How does an antibody grip a surface that mixes acidic side chains, aromatic rings and exposed backbone? Charged and polar groups need partners to make up for the water they lose, while rings call for close nonparpolar packing. The target here, an SH3 domain-containing protein from Gammaproteobacteria, makes both demands. All structures and binding outcomes below are computed predictions, and none has been measured.

Target sequence: MQFLVINPHSSQYPNPIQFNAGEQVSLGVEDTEFPGWVRTTTGDGNQGWAPKSYFRVENGEAIALCDYSARELDTQVGEHLTLKQSLLGWGWVENAQGERGWVPLNTLKMAG

Starting antibody Fv: VH: QITLKESGPTLVKPTQTLTLTCTVSGFSLTSHGIHWIRQPPGKALEWLGVIFTTGSTEYNAAFMSRLTITKDNSKNQVVLTMNNMDPVDTATYYCARLPSRYRPEYYWGQGTLVTVSS VL: DIQMTQSPSSLSASVGDRVTITCKASQDINAFIAWYQQKPGKAPKLLIYDNSKLQTGVPDRFSGSGYGTDFTFTISSLQPEDIATYFCQQEYSHPLTFGQGTKLEIK

This is the structural model for those sequences.
């Protein structure tokens, strides 16, 4: 699906977290701006945000159900992006250079 | 740049209602939630609650029976209303923008001291 | 609610000293802790977020560590401008809760 950038996004997380299915992480507070996203600490001690639904919680431990990267994509108004997945107010998108990352859906409009 | 500023009365009598306004600049209330936190003199900070970008709220259970947080996105204002004030509510009141999925930064207002006494 | 118990309540040290302040959480908060500096009459200033990450513009003499319930904040070489009250904050769950603070003075 093709979308048009209507507001620019600049990533503010220069060291995004990532994990693979089966990895153990720690979870914290849920986001007040985008409910469903939770604070996440990966095994290397790095912290970021991930979808709560990507984890199974057993005995107070969170286990990743899938691979995930918190990478965000910088955008400019008028840019066209391919939406690969939308989740909890964010879109996993691909730009014309083939780069992928999360952007807020409220910065996008369906091209049309 | 990004600023938050609390305004309202500095003296309130017991049983009266406190109304404080947080005016924000440099960002949109449609993009960030705003927290209210207070500090009684010489004591720890106490989180009062938050208003989300959607307009929904979450309150500390200790205050929720007399606390209301509202906002006007077009005026860049968040309003704290606290009913039935008591001398123990004397504190410096802060509004703050805390980290979200969108931005990692913390921003605090300068605070406003509210004294509750006869 | 998660109680944050901070120690010591006050501390006196000389310029150049290593200063250590601790916080204990009433339950496991993993590494979801921040540390603030507050000077009289001023709003809190964030120093350390996400347990060990320095806020932009904060000198690297400040550090944080710990996991679970026991957390440590350190000033590696105390400077005169570090006179303040320091406190922790848990970011694990709402309501957000704060330590009572440690008043740091220079001998």
């Amino acid at each position: 699906m093709q979308f048009l950038v209507i507001n620019p996004h600049s990533s503010q997380y220069p060291n995004p977290i990532q994990f693979n299915a089966g990895e153990q992480v720690s979870l914290g507070v849920e986001d007040t701006e985008f409910p469903g996203w939770v604070r996440t600490t990966t095994g290397d001690g790095n912290q970021g945000w991930a979808p709560k639904s990507y984890f199974r919680v057993e005995n107070g431990e969170a286990i990743a159900l899938c691979d995930y990267s918190a990478r965000e994509l910088d955008t400019q108004v008028g840019e066209h992006l391919t939406l690969k997945q939308s989740l909890l107010g964010w879109g996993w998108v691909e730009n014309a250079q083939g780069e992928r990352g999360w952007v807020p859906l409220n910065t996008l409009k369906m091209a049309g | 740049q990004i600023t938050l500023k609390e305004s309202g009365p500095t003296l309130v009598k017991p049983t009266q209602t406190l109304t404080l306004t947080c005016t924000v600049s440099g960002f949109s209330l449609t993009s960030h939630g705003i927290h209210w936190i207070r500090q009684p003199p010489g004591k720890a900070l106490e989180w009062l609650g938050v208003i989300f970008t959607t307009g929904s709220t979450e309150y500390n259970a200790a205050f929720m029976s007399r606390l209301t947080i509202t906002k006007d996105n077009s005026k860049n204002q968040v309003v704290l209303t606290m009913n039935n004030m008591d001398p123990v509510d004397t504190a410096t009141y802060y509004c703050a923008r805390l980290p979200s999925r969108y931005r990692p930064e913390y921003y605090w207002g300068q605070g406003t001291l509210v004294t509750v006494s006869s | 609610d998660i109680q944050m118990t901070q120690s010591p309540s006050s501390l006196s040290a000389s310029v150049g000293d290593r200063v250590t302040i601790t916080c204990k959480a009433s339950q496991d908060i993993n590494a979801f802790i921040a540390w603030y500096q507050q000077k009289p009459g001023k709003a809190p200033k964030l120093l350390i977020y996400d347990n060990s990450k320095l806020q932009t513009g904060v000198p690297d003499r400040f550090s944080g560590s710990g996991y679970g319930t026991d957390f440590t904040f350190t000033i590696s070489s105390l400077q005169p401008e570090d006179i303040a009250t320091y406190f922790c904050q848990q970011e694990y769950s709402h309501p957000l809760t704060f330590g009572q603070g440690t008043k740091l003075e220079i001998k």

H: and L: mark the antibody's heavy and light chains, each numbered sequentially. Residues without a prefix belong to the target. Each variant is built from and compared with the reference, the best design so far.

## Variant 1: CDR-H3 arginines and CDR-L1

The first replacements are H:Arg101 to Leu, H:Arg103 to Asp and L:Ala31 to Ser. H:Arg101 lies against Phe34, Trp37, Trp49 and Trp90, forms a salt bridge with Glu72 and hydrogen-bonds through its backbone to Asp31. H:Arg103 touches Gln12, and the L:Ala31 backbone bonds to Gln47.

This variant is predicted to bind more weakly, and no reliable complex emerges. Losing positive charge near an acidic surface is a plausible cause, though the replacements cannot be judged separately.

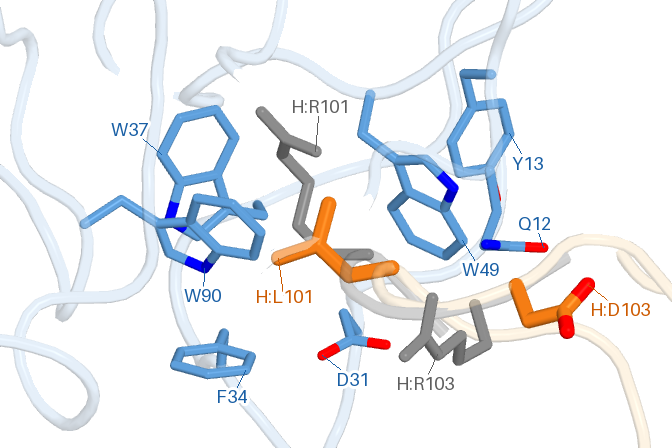
H:Arg101 to Leu and H:Arg103 to Asp, with old side chains gray, new ones orange and target residues, including Gln12, Trp37 and Trp49, blue. These views use one predicted model apiece and draw its polar contacts as dashes; the text follows the consensus of the predictions, so the two can differ.

## Variant 2: a proline and the light chain

H:Pro104 to Tyr comes with L:Ala31 to Tyr and L:Lys53 to Gln. The proline rests on Gln12 and Tyr13, the alanine backbone bonds to Gln47, and the lysine only grazes Asn46 and Gln47.

The combination is predicted to bind more weakly. Its placement is uncertain, so crowding by the new rings remains a guess.

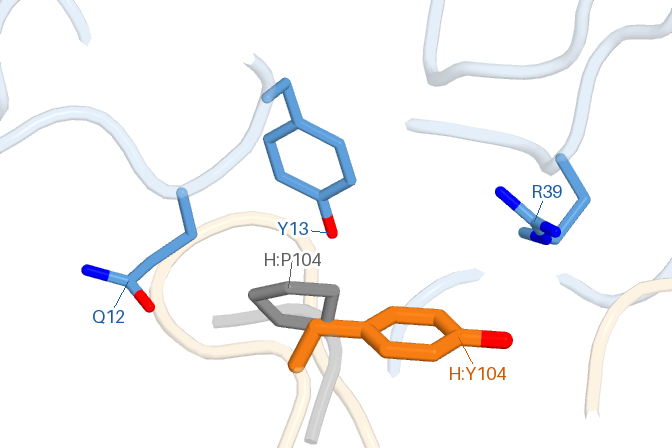
H:Pro104 to Tyr beside Gln12, Tyr13 and Arg39.

## Variant 3: the CDR-H3 backbone

This variant combines H:Ser100 to Gly, H:Arg101 to Pro and H:Pro104 to Glu. The serine hydrogen-bonds to Tyr13 and Glu33, the arginine occupies the tryptophan cluster, and the proline meets Gln12 and Tyr13.

Weaker binding is predicted, with no dependable geometry. Glycine loosens a backbone and proline restricts it, so these replacements may reshape the loop.

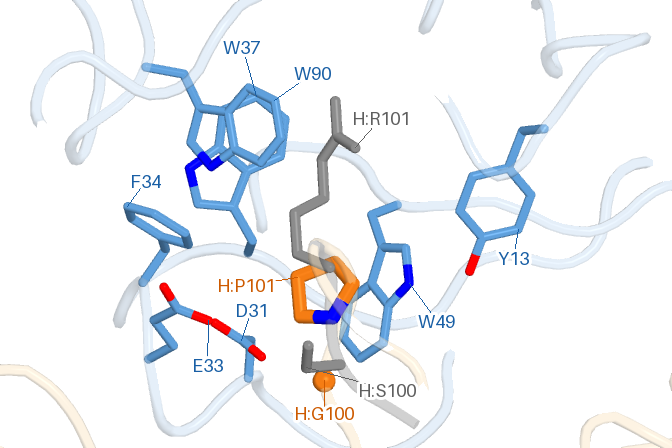
H:Ser100 to Gly and H:Arg101 to Pro near Tyr13, Glu33 and Trp49.

## Variant 4: position H:104

H:Pro104 to Tyr now stands alone, again replacing the ring that touches Gln12 and Tyr13.

The antibody is predicted to bind more weakly, so this replacement is unfavorable by itself. No trustworthy contacts are available, but proline's compactness or rigidity may matter.

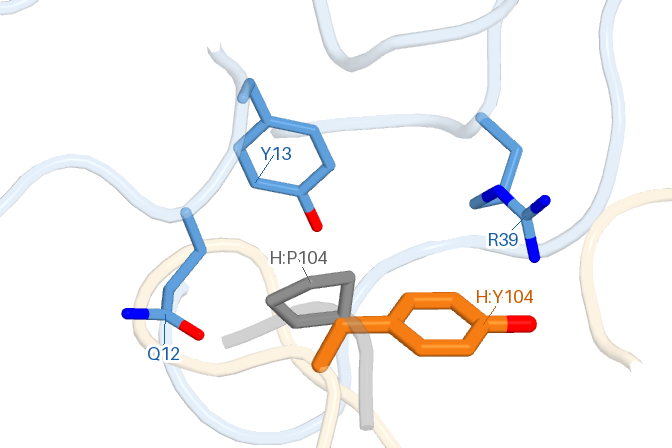
The single replacement H:Pro104 to Tyr, with Gln12, Tyr13 and Arg39.

## Variant 5: position H:53

H:Thr53 to Ile alters a CDR-H2 residue that sits against Glu33 and hydrogen-bonds to its backbone.

The prediction is weaker binding, without a well-defined complex. Isoleucine keeps threonine's branching but is larger and lacks the hydroxyl, which probably suits the polar backbone poorly.

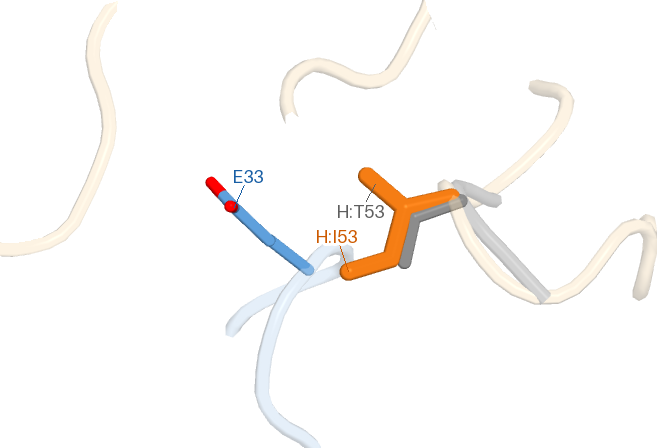
H:Thr53 to Ile beside Glu33, overlaid on the reference pose.

## Variant 6: side-chain size

H:Phe52 to Trp enlarges the ring touching Thr32, while L:Glu91 to Asp shortens the acid paired with Arg39.

Together they are predicted to weaken binding, and the binding mode is unresolved. Tryptophan may be too bulky, or aspartate too short.

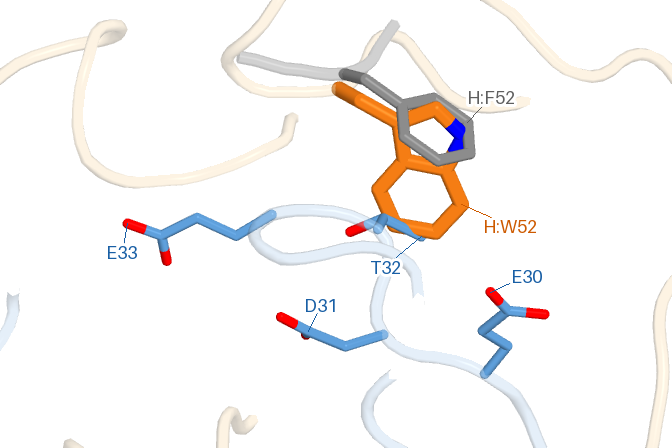
H:Phe52 to Trp, superimposed on the reference pose near Glu30, Asp31, Thr32 and Glu33.

## Variant 7: CDR-H3 and CDR-L3

H:Pro104 to Met is paired with L:Tyr92 to Phe. The proline contacts Gln12 and Tyr13, and the tyrosine makes a backbone-to-backbone hydrogen bond with Val29.

This pair is predicted to bind more weakly and cannot be placed reliably. Phenylalanine could keep a backbone bond, so suspicion falls tentatively on losing the proline.

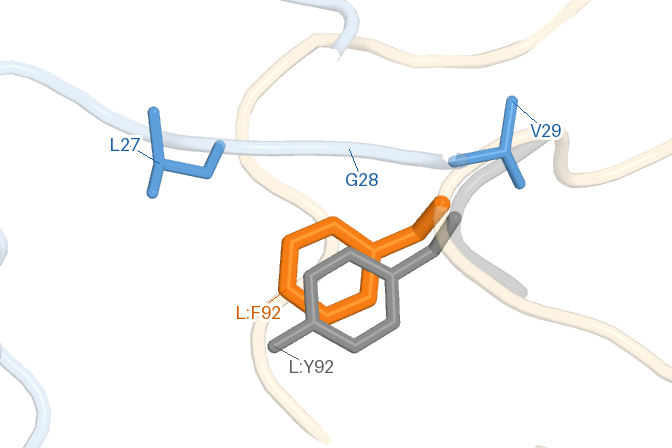
L:Tyr92 to Phe alongside Leu27, Gly28 and Val29.

## Variant 8: position H:32

H:His32 to Ala trims a CDR-H1 residue that only brushes Glu33.

The variant is predicted to bind much more tightly and replaces the starting design as the reference. Alanine hardly touches Glu33 either, but H:Phe52 gains contact with Glu30 and Pro35, and H:Thr54 with Pro35. The benefit appears indirect: removing the histidine ring may let CDR-H2 settle against the target loop.

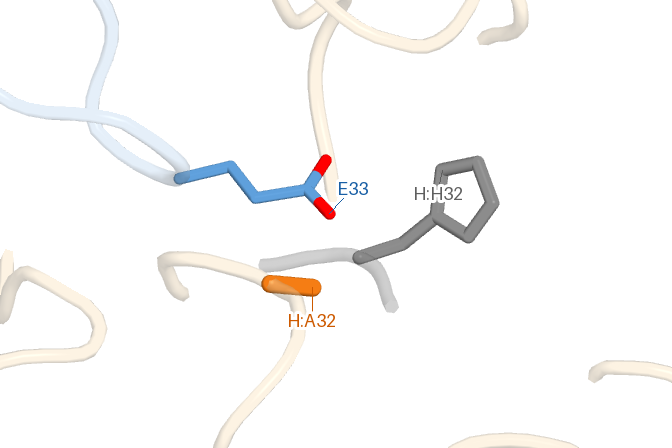
H:His32 to Ala next to Glu33.

## Variant 9: a cation and a ring

H:Arg101 to Lys accompanies L:Phe32 to Tyr. The arginine spans the tryptophans and Glu72, while the phenylalanine now touches Gly28, Arg39, Thr40, Thr41 and Gln47.

Tighter binding is predicted, and both replacements carry forward. Lysine keeps the tryptophan contacts and salt bridge, loses Phe34 and adds a backbone bond to Tyr13. L:Tyr32 hydrogen-bonds to Thr41 and the Thr40 backbone, and other light-chain bonds appear to Gln12, Ser26 and Arg39. The new hydroxyl plausibly helps by satisfying polar groups on the strand, although its effect is not isolated.

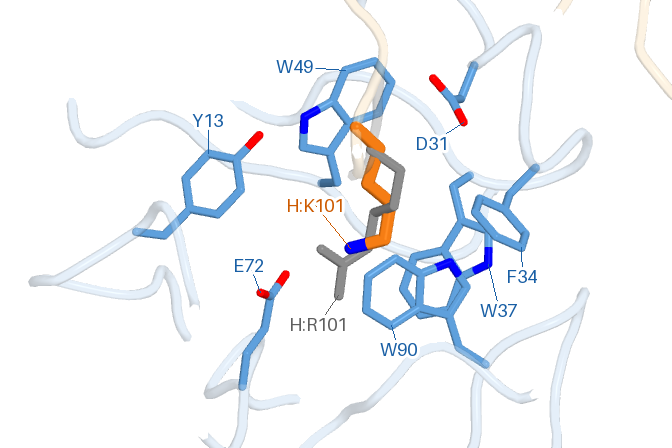
H:Arg101 to Lys among Trp37, Trp49, Trp90 and Glu72.

## Variant 10: both CDR3 loops

The replacements are H:Lys101 to Arg, H:Tyr102 to Leu and L:Tyr92 to Lys. H:Lys101 pairs with Glu72. H:Tyr102 touches His9, Glu33, Phe34, Trp90 and Pro104, and its backbone bonds to Gln12. L:Tyr92 runs along Ser26 through Val29.

Predicted to bind far more tightly, this variant becomes the reference. Arginine retains the tryptophans and Glu72. Leucine gives up His9 and Gln12 but keeps the other contacts, so this largely nonpolar patch seems not to require a ring. L:Lys92 loses Leu27 while preserving the bonds to Ser26 and Val29. Elsewhere, L:Asp50 loses its salt bridge with Arg39, and L:Lys53 its bond to Gln12.

These contacts do not explain the gain. Added positive charge may suit the acidic target, but no single replacement can take the credit.

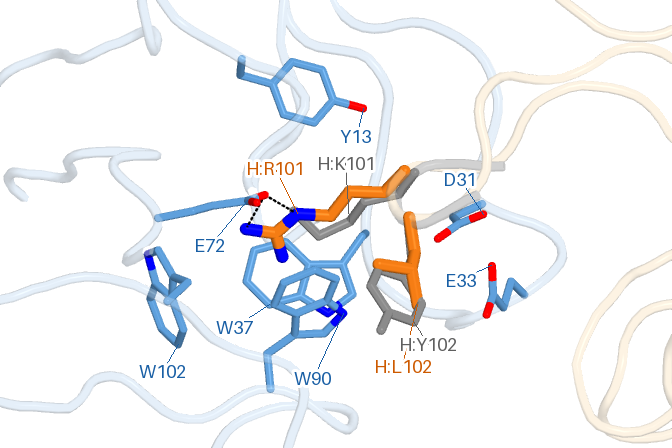
H:Lys101 to Arg and H:Tyr102 to Leu near Glu33, Trp37, Glu72 and Trp90.

## Variant 11: positions H:53 and H:101

H:Thr53 to Ser joins H:Arg101 to Pro. The threonine now bonds to the backbones of Thr32 and Glu33. Besides its side-chain contacts, the arginine bonds through its backbone to Tyr13 and Asp31.

The result is predicted to bind far more weakly, with no credible bound arrangement. Proline is the likelier cause, since it lacks both the charge and a backbone NH, but serine may contribute.

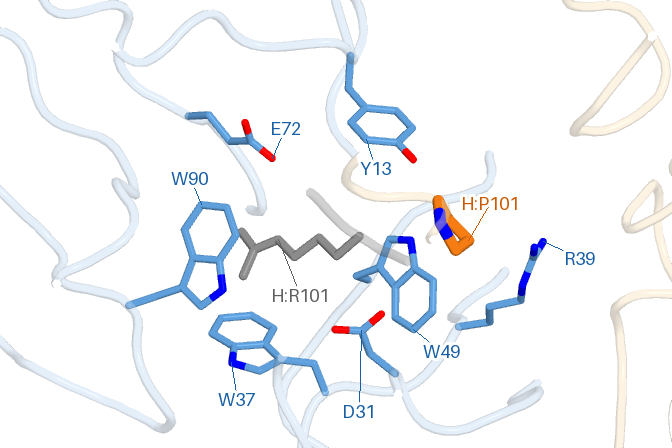
H:Arg101 to Pro with Tyr13, Asp31, Trp49 and Glu72.

## Variant 12: around Glu33 and Val29

Here H:Thr53 to Ala, H:Arg103 to Asn and L:Ser93 to Tyr come together. The threonine bonds to the target backbone, H:Arg103 now forms a salt bridge with Glu33, and the serine scarcely reaches Val29.

This variant is predicted to bind more weakly. Alanine keeps the backbone-to-backbone bond with Thr32 but loses the hydroxyl's bonds. Asparagine leaves Glu33, and tyrosine remains peripheral. H:Arg97 picks up Glu33, while H:Phe52 slips off Glu30 and Pro35. A looser hold on this acidic loop is the likely cost.

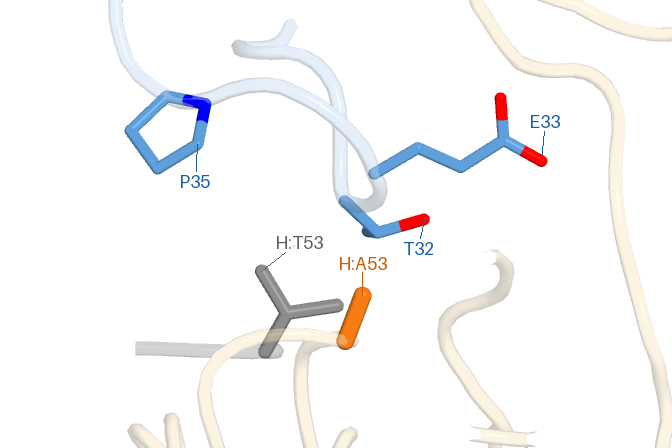
H:Thr53 to Ala beside Thr32, Glu33 and Pro35.

## Variant 13: position H:101

H:Arg101 to Ile puts a hydrocarbon where arginine contacts the tryptophans and Glu72.

Predicted binding weakens. Isoleucine keeps the backbone bonds and tryptophan contacts and adds packing against Asp31 and Phe34, but the salt bridge disappears. Filling this aromatic pocket apparently does not make up for leaving Glu72 without its partner.

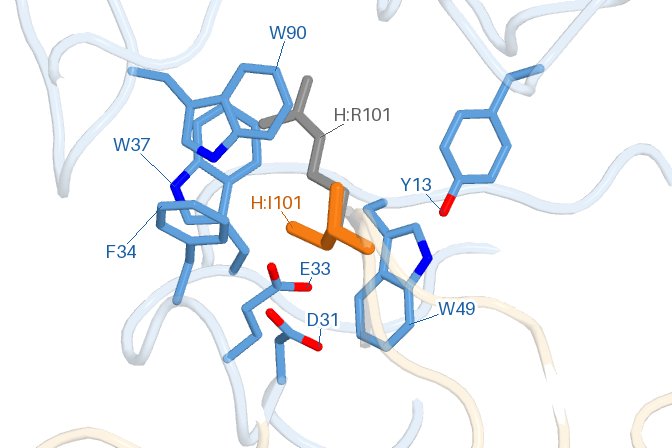
H:Arg101 to Ile amid Phe34, Trp37, Trp49 and Trp90.

## Variant 14: positions H:103 and L:32

H:Arg103 to Gln is combined with L:Tyr32 to Arg. The original arginine pairs with Glu33, and the tyrosine lies against Arg39 and Gln47 while bonding to Thr40 and Thr41.

The antibody is predicted to bind much more weakly. Glutamine turns to Gln12 and Tyr13, leaving Glu33 to H:Arg97, and H:Phe52 loses Glu30, Asp31 and Pro35. L:Arg32 makes hydrogen bonds, including to Thr41, but brings its charge close to Arg39. Repulsion there may compound the heavy-chain losses.

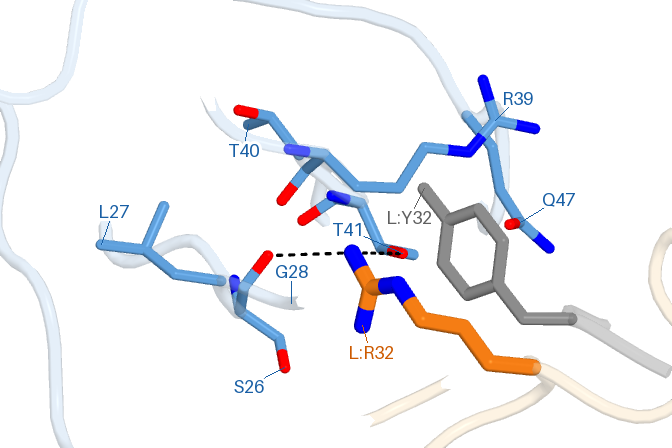
L:Tyr32 to Arg near Ser26, Arg39, Thr41 and Gln47.

## Variant 15: small hydroxyl residues

This variant carries H:Ser31 to Ala, H:Thr53 to Lys and H:Thr54 to Ser. H:Ser31 skims Glu33, H:Thr53 bonds to Thr32 and Glu33, and H:Thr54 rests on Pro35.

Much weaker binding is predicted. Alanine stays marginal, lysine keeps only part of threonine's hydrogen bonding, and H:Ser54 makes no lasting contact. H:Phe52 again loses Glu30, Asp31 and Pro35. The compact threonines probably help seat CDR-H2, though their roles are not separated here.

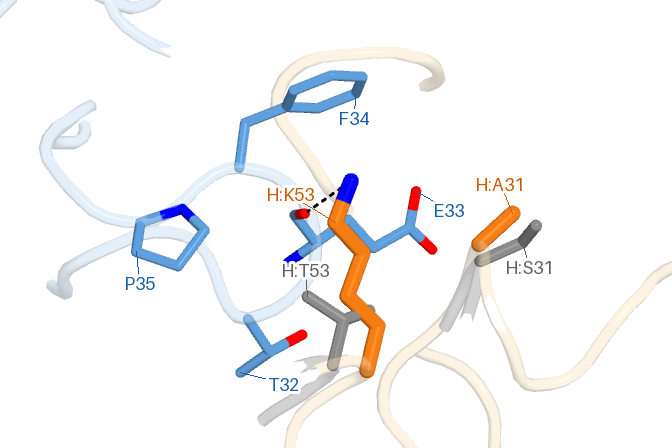
H:Thr53 to Lys and H:Ser31 to Ala by Thr32, Glu33, Phe34 and Pro35.

## Variant 16: aromatic positions

H:Phe52 to Arg comes with L:Tyr32 to Phe. The heavy-chain ring covers Glu30, Asp31, Thr32 and Pro35, while the tyrosine bonds to Thr40 and Thr41.

The pair is predicted to bind more weakly. Arginine touches only Thr32 and forms no salt bridge with the nearby acids. L:Phe32 still packs against the strands but loses the hydrogen bonds. Either loss could account for the result.

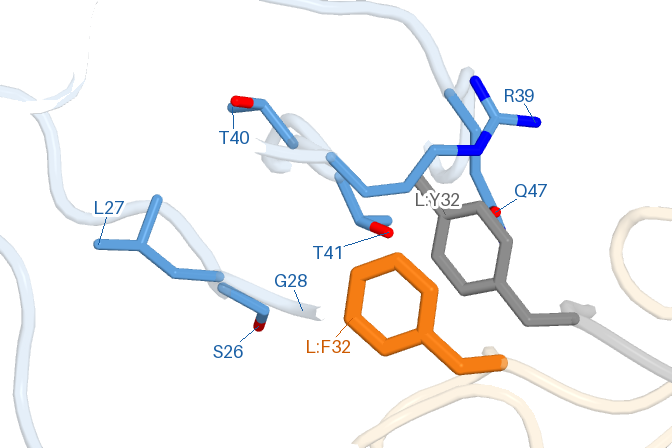
L:Tyr32 to Phe with Arg39, Thr40, Thr41 and Gln47.

## Variant 17: position H:103

H:Arg103 to Asn, on its own, changes the residue that lies against Glu33 and pairs with its charge.

The variant is predicted to bind more weakly. Asparagine hydrogen-bonds to Glu33, H:Leu102 gains backbone bonds, and L:Asp50 regains Arg39. These additions seem not to repay the loss of arginine's charge and packing.

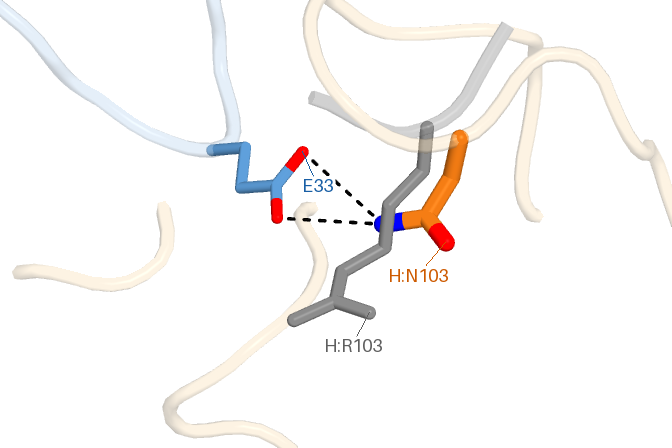
H:Arg103 to Asn beside Glu33.

## What the predictions favor

The best design is variant 10, predicted to bind far more tightly than the start through a confidently modelled interface. Its net replacements are H:His32 to Ala, H:Tyr102 to Leu, L:Phe32 to Tyr and L:Tyr92 to Lys.

Final sequence: VH: QITLKESGPTLVKPTQTLTLTCTVSGFSLTSAGIHWIRQPPGKALEWLGVIFTTGSTEYNAAFMSRLTITKDNSKNQVVLTMNNMDPVDTATYYCARLPSRLRPEYYWGQGTLVTVSS VL: DIQMTQSPSSLSASVGDRVTITCKASQDINAYIAWYQQKPGKAPKLLIYDNSKLQTGVPDRFSGSGYGTDFTFTISSLQPEDIATYFCQQEKSHPLTFGQGTKLEIK

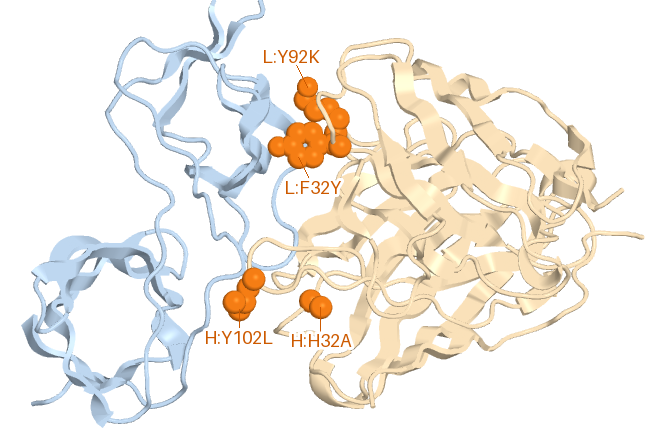
The final complex, with the target pale blue, the antibody pale orange and side chains that differ from the start as orange spheres.

In CDR-H3, the predictions favor a long cation at H:101 that crosses the tryptophans to reach Glu72, and arginine at H:103 for Glu33. Leucine fits the nonpolar patch at H:102, and proline is preferred at H:104. Along the target loop from Glu30 to Pro35, they favor H:Phe52 for packing, H:Thr53 for hydrogen bonding and H:Thr54 against Pro35, helped by a small residue at H:32.

On the light chain, the favored design offers L:Tyr32 to Thr40 and Thr41, L:Glu91 to Arg39 and L:Lys92 to Ser26 and Val29, although the evidence for these comes from combined replacements. The predictions argue against neutralizing H:101 or H:103, adding or removing proline at the tested CDR-H3 positions, enlarging H:53, or placing a cation beside Arg39.